Q: The target is a PAS domain-containing protein from Sphingobacteriaceae: MSDEKRNTDDHVVSKDIELLKKAMDASISGIIITDNNQPDNPIIYCNAAFEQIAGYSRAEIIGHNCRFLQKDDRNQPARAQLRQDIAAGKNSVIEIRNYRKDGTLFWNELNVSPIRNNSGGVDYFIGVRMT

The starting minibinder is: MTVEEQKEYLIKLIDQLATATPKERKKIIKKLLRLTKKYIKEAKDPADKKAFRFLFVLLVIIAQAYNIESGYTPEDAYN

Predicted starting complex, target first:
Amino acid sequence: MSDEKRNTDDHVVSKDIELLKKAMDASISGIIITDNNQPDNPIIYCNAAFEQIAGYSRAEIIGHNCRFLQKDDRNQPARAQLRQDIAAGKNSVIEIRNYRKDGTLFWNELNVSPIRNNSGGVDYFIGVRMT
Amino acid sequence: MTVEEQKEYLIKLIDQLATATPKERKKIIKKLLRLTKKYIKEAKDPADKKAFRFLFVLLVIIAQAYNIESGYTPEDAYN
């Protein structure tokens, strides 16, 4: 059971991962995926375009909530809107001030969409930079 | 087609995007969306259905980022 199940699960997961990574890597837009089943909805994947825009390495990005991009700029209406939409499991299209690792401001027009399980709950969010 | 064959076909189409012109990219993304939505409907295994839904939502948003009018919204993955 364990060996056959483990091999089968690895194959299926590997093909699904390959499919999604290839789609994300085909995009020139920055893309992140967050895991809504972990505490604080951390980033579990980002593509190279996102690393380039943010100026952080993948190791610095994975495991963190995306709010680190706003640094100390916490009083933007877009933050409240995004938080509300994520809590409601809704799609959100916002424009938010983000900061590269070096402190440079960039406006991020962000489209955040939920990925639902069969019961309608949200397992993941996909964030794509529109501009 | 088996689900595995469906996933491999989608990967083949996605691989074509790397060298696609803007006109070809629009055509390929629209085809990917149509096929992936069909595969959502056909999938029996909940894990496969979820994987196709994930891809579909991702492709809708990628299309929007390229200013491609696809005729879909992310919610169409679930109707």

A: Every structure and outcome here is computed, and none is measured.

Q: Binder L58, in helix 3, rests against target M24, I31 and I126. Does L58I undermine what the starting design, our baseline, does well?

A: Yes, it undermines predicted binding. Isoleucine keeps target M24 and I126 but trades I31 for L20. Branching nearer the backbone probably fits this hydrophobic patch less well.

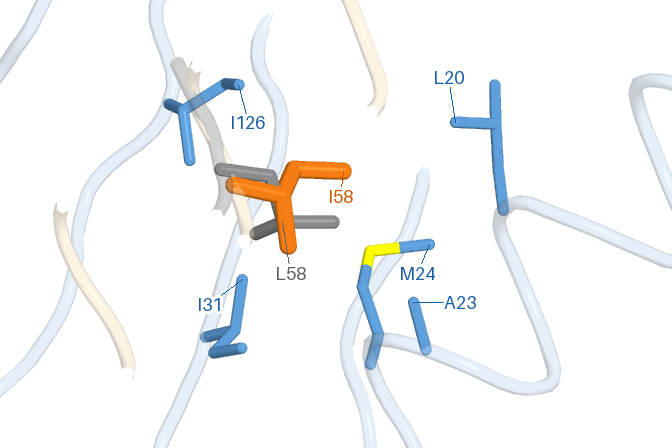
L58I, with the old side chain gray, the new one orange, and target L20, M24, I31 and I126 blue. These views use one predicted model apiece and draw its polar contacts as dashes; the text counts only contacts that most of the models share.

Q: Binder Q64, in helix 3, hydrogen-bonds to target N111. Q64E: keep or toss?

A: Toss; predicted binding worsens. The hydrogen bond survives, so the negative charge may be responsible. Elsewhere, binder A65 gains a backbone hydrogen bond to target T131, while binder K50 loses target Y124.

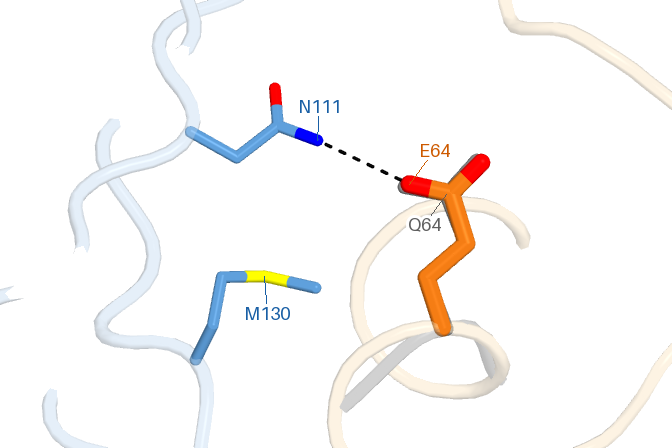
Q64E beside target N111 and M130.

Q: Binder V57, in helix 3, meets target I115 and I126. Could V57I give a tighter hold?

A: No, the modelled hold stays similar, so valine remains. Isoleucine touches the same pair, and its extra carbon apparently adds little.

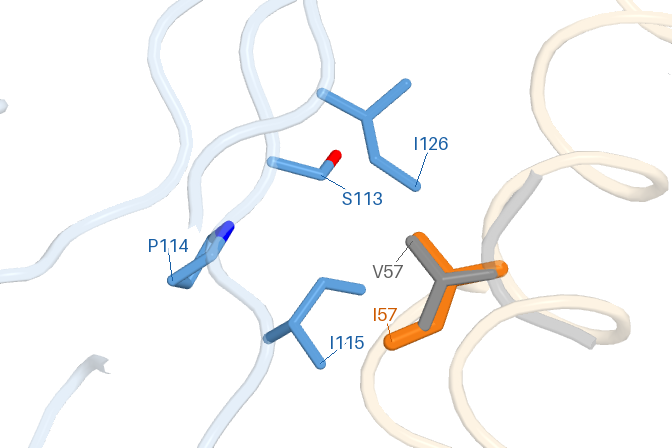
V57I with target S113, P114, I115 and I126.

Q: Binder P74, in helix 4, grazes target S113. Does P74Y undermine the baseline?

A: Yes, severely, in the prediction. Tyrosine only brushes target N91, and helix 3 loses contacts with target I31, N111 and Y124 while gaining L20. Proline's compact, rigid ring may help position the binder.

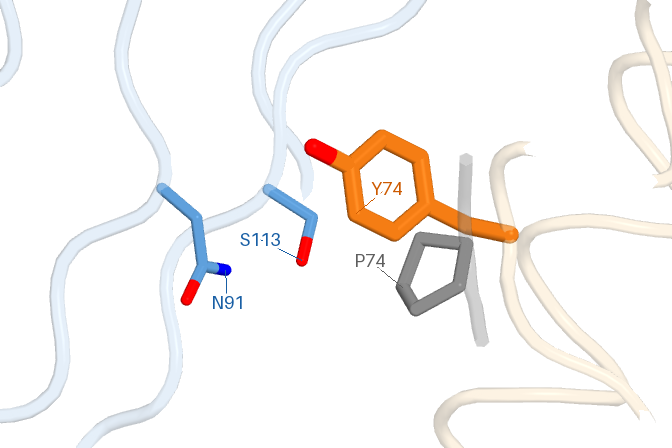
P74Y near target N91 and S113.

Q: Binder Y78, in helix 4, lies against target R116 and hydrogen-bonds to its backbone. Y78W: keep or toss?

A: Toss; computed binding worsens. Tryptophan contacts target I115 and R116, but the larger ring seems unable to repay the lost hydrogen bond.

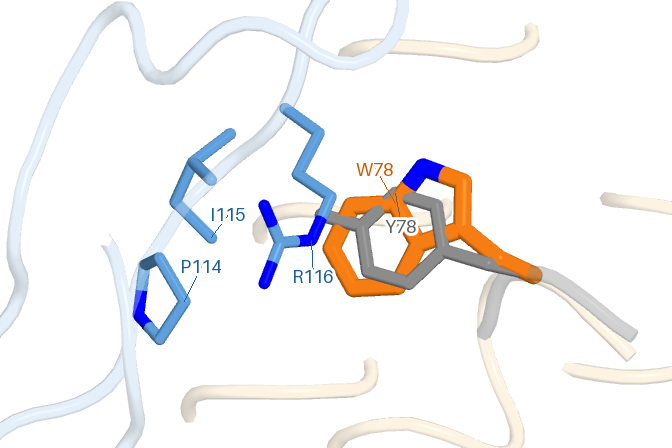
Y78W beside target P114, I115 and R116.

Q: Binder P46, in helix 3, skims target N118. Could P46H tighten the hold?

A: No, a far looser hold is expected, and the mutant has no reliable placement on the target. So faint a contact doesn't explain that; proline may help shape the start of the helix.

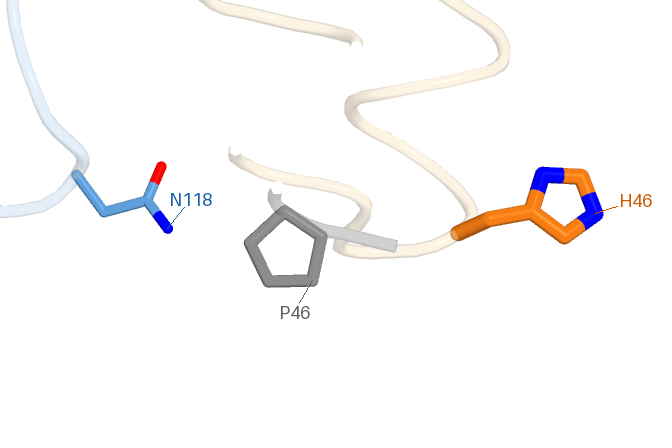
P46H laid onto the baseline's pose, near target N118.

Q: Y78F removes the hydroxyl that bonds binder Y78 to the backbone of target R116. Does that undermine the baseline?

A: Yes, predicted binding falls sharply. Phenylalanine touches target I115 and R116 but cannot make the bond, which suggests the hydroxyl matters. Helix 3 also loses some packing.

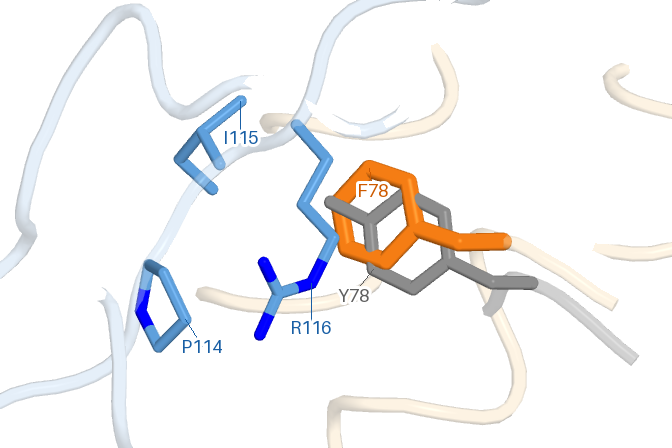
Y78F with target P114, I115 and R116.

Q: Binder Y66, in helix 3, leans on target I28 and hydrogen-bonds to the target backbone at A26 and I28. Y66F: keep or toss?

A: Toss; modelled binding worsens. The ring still meets target I28, so the missing hydrogen bonds are the likely cost.

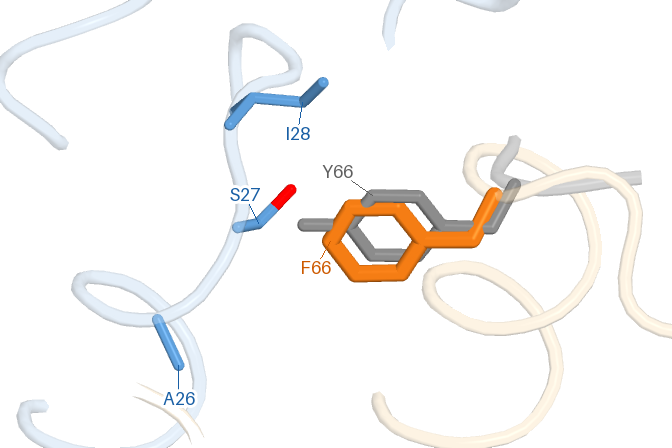
Y66F beside target A26, S27 and I28.

Q: Binder L55, in helix 3, sits against target L19 and L20. Could L55W give a tighter hold?

A: No, the predicted hold is looser. Tryptophan keeps both contacts and hydrogen-bonds to target D16, but binder helix 1 loses contacts with target K15 and L19, including a salt bridge. The bulky ring probably crowds that helix.

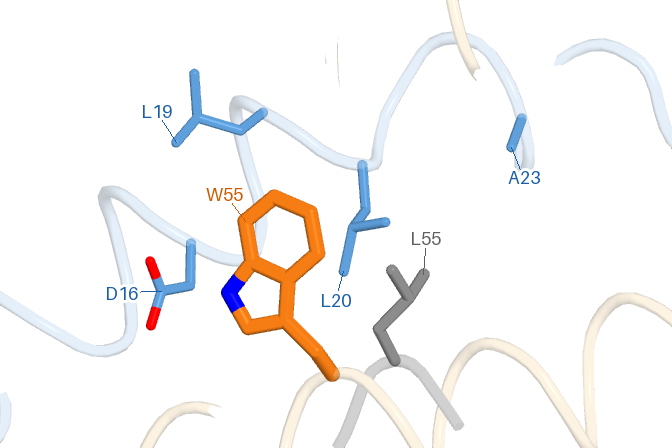
L55W among target D16, L19, L20 and A23.

Q: Y78N puts a small amide in place of the binder ring lying along target R116. Does it undermine the baseline?

A: Yes, the computed loss is large. Asparagine hardly reaches target R116. It can form hydrogen bonds, but is probably too short to replace tyrosine's.

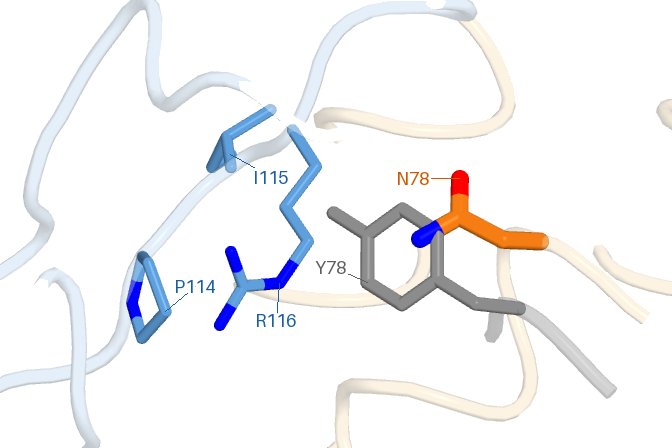
Y78N near target P114, I115 and R116.

Q: Y78D swaps that same tyrosine for an acid next to target R116. Keep or toss?

A: Toss; predicted binding is far worse. Aspartate forms a salt bridge with target R116, apparently a poor substitute for the ring and its backbone hydrogen bond.

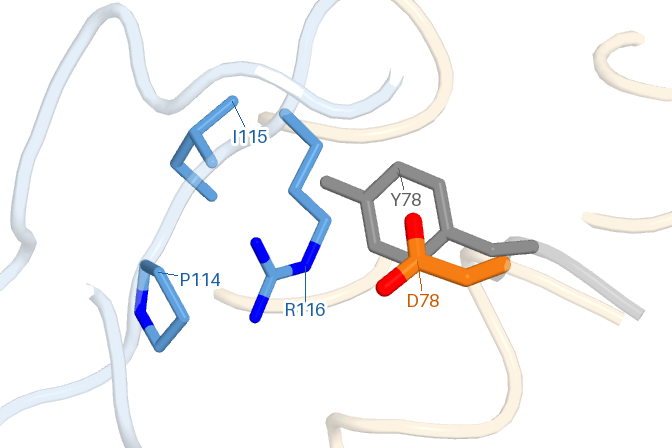
Y78D with target P114, I115 and R116.

Q: Binder Y66 offers target I28 both a ring and a hydroxyl. Could Y66L tighten the hold?

A: No, the modelled hold is much looser. Leucine makes neither backbone hydrogen bond and only grazes target I28, while binder E8 loses its salt bridge to target K15. Since phenylalanine costs less, the ring itself seems to contribute.

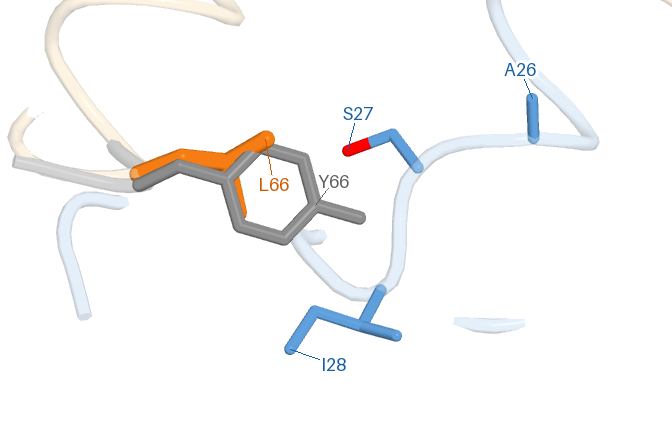
Y66L near target A26, S27 and I28.

Q: Binder L58 nestles among target M24, I31 and I126. Does L58E undermine the baseline?

A: Yes, predicted binding drops steeply, and no dependable bound arrangement emerges. Burying a charge among hydrophobic side chains is the likely problem, since it sheds water without gaining a partner.

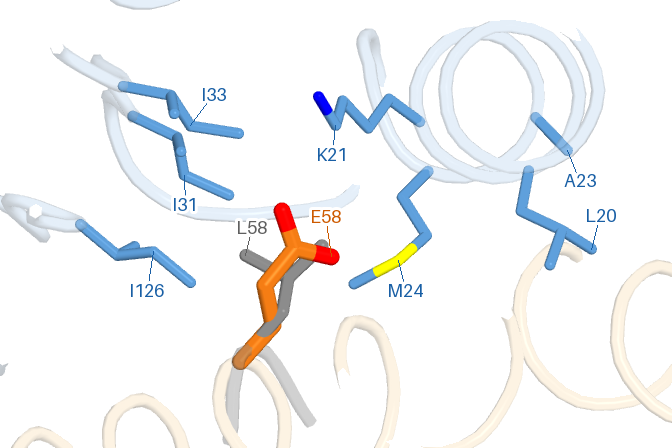
L58E with target L20, M24, I31, I33 and I126.

Q: Q64K puts a positive charge where the binder's glutamine hydrogen-bonds to target N111. Keep or toss?

A: Keep; predicted binding improves, and this mutant becomes the baseline. Lysine gives up the hydrogen bond and lies against target M130. Its long hydrocarbon stem may suit methionine, and the setback with glutamate suggests charge could matter too.

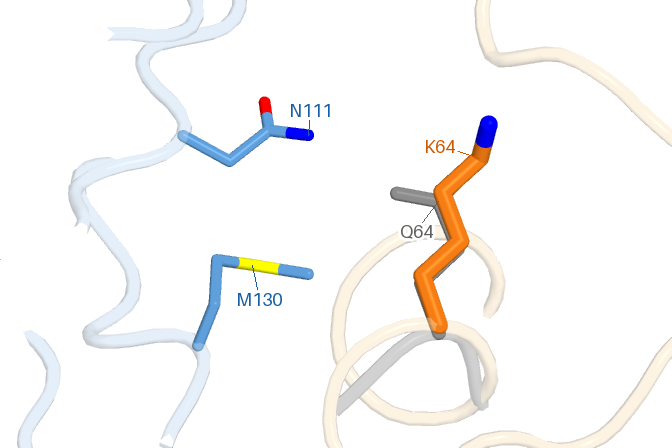
Q64K beside target N111 and M130.

Q: Binder A51, in helix 3, touches target D16. Could adding A51V give a tighter hold?

A: Yes, a tighter hold is predicted, making Q64K+A51V the baseline. Valine still touches only target D16, so no new partner explains the gain. It may fill the space more snugly.

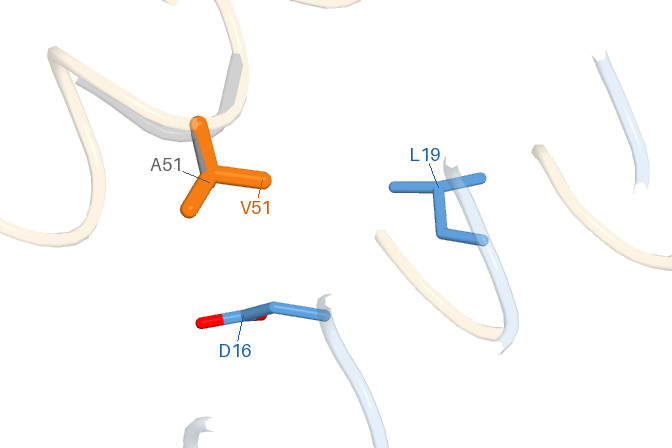
A51V near target D16 and L19.

Q: Binder Y78 still lies along target R116 and bonds to its backbone. Does Y78N undermine this new baseline?

A: Yes, the predicted loss is again large. Asparagine makes scant contact with target R116, and a new salt bridge from binder E4 to target K15 doesn't compensate. The retained mutations seem to leave tyrosine just as necessary.

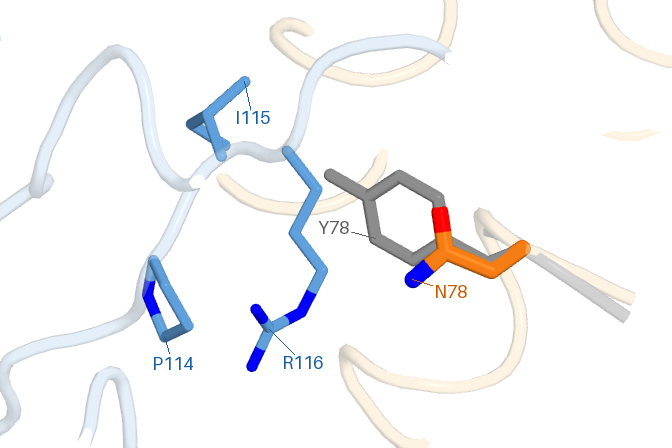
Y78N in the Q64K+A51V background, with target P114, I115 and R116.

Q: Binder K50, in helix 3, contacts target D123 and Y124, forming a salt bridge with D123. K50I: keep or toss?

A: Toss; computed binding worsens greatly. The binder docks differently, with isoleucine against target I28. Lysine's salt bridge probably helps set the binder's orientation.

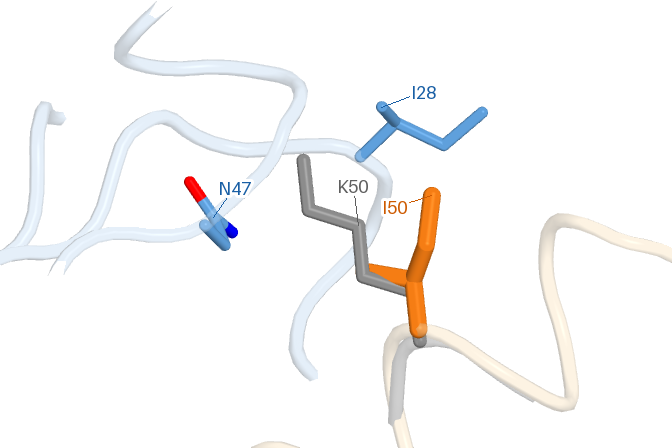
K50I with target I28 and N47, the old binder laid onto the new pose.

Q: Binder A47, in helix 3, has no consistent contact with the target. Could A47K tighten the hold?

A: No, the expected hold stays similar, so alanine remains. Lysine finds no lasting partner either, which likely explains the indifference.

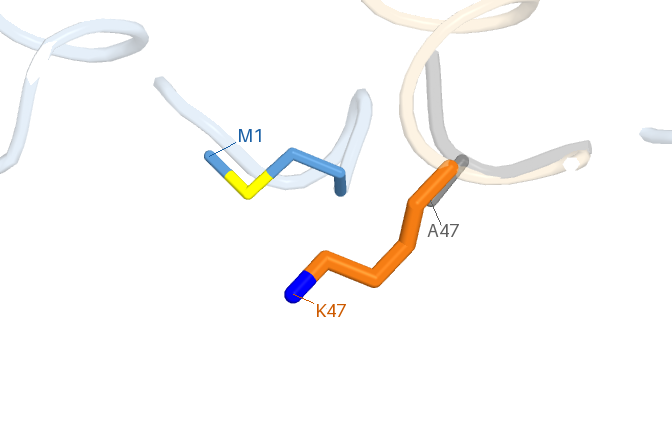
A47K shown with target M1.

Q: Y78E replaces the binder tyrosine at target R116 with an acid longer than aspartate. Does it undermine the baseline?

A: Yes, modelled binding is far weaker. Glutamate forms a salt bridge with target R116, but even with extra reach, charge pairing seems unable to replace the ring and hydroxyl.

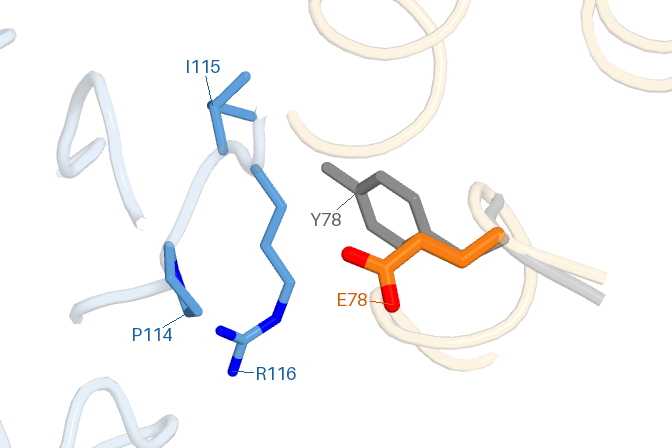
Y78E beside target P114, I115 and R116.

Q: Which design comes out best overall?

A: Q64K+A51V, which has a confidently modelled interface and is predicted to bind far better than the start: MTVEEQKEYLIKLIDQLATATPKERKKIIKKLLRLTKKYIKEAKDPADKKVFRFLFVLLVIIAKAYNIESGYTPEDAYN

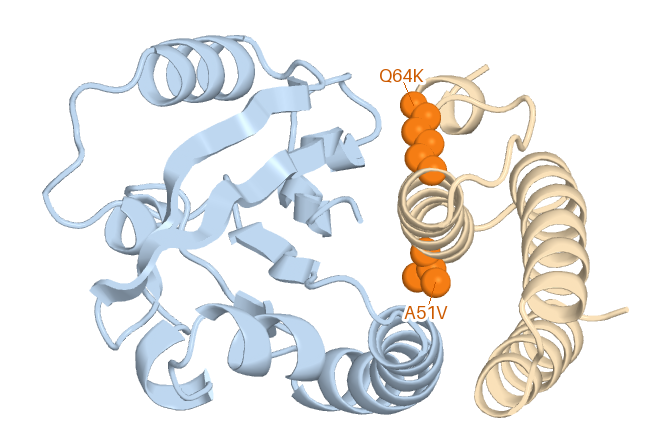
The final complex, with the target pale blue, the binder pale orange, and binder V51 and K64 as orange spheres.

Q: What does this target want from a binder?

A: The predictions favor a hydrophobic face on helix 3, where binder F54, L55, V57, L58, I61 and I62 cover target residues including L20, M24, I31, I115, I126 and V128. Leucine fares best of those tried at 55 and 58, while 57 accepts valine or isoleucine. Helix 1, untested by mutation, adds packing and salt bridges from binder K7 and D15 to target D16 and K22.

Around that face, they favor lysine at binder 50 to pair with target D123, valine at 51, lysine at 64, and tyrosines at 66 and 78. Binder Y78 appears to need both ring and hydroxyl. The reasons at 64 and 66 are less certain: in the final model, binder A65 rather than K64 meets target M130, and binder Y66 touches target I28 without its earlier hydrogen bonds.

The predictions argue against an acid at binder 58 or 64, tryptophan's bulk at 55, and trading Y78 for a salt bridge. They also advise caution with binder P46 and P74, where the replacements tried are costly even though the prolines hardly meet the target.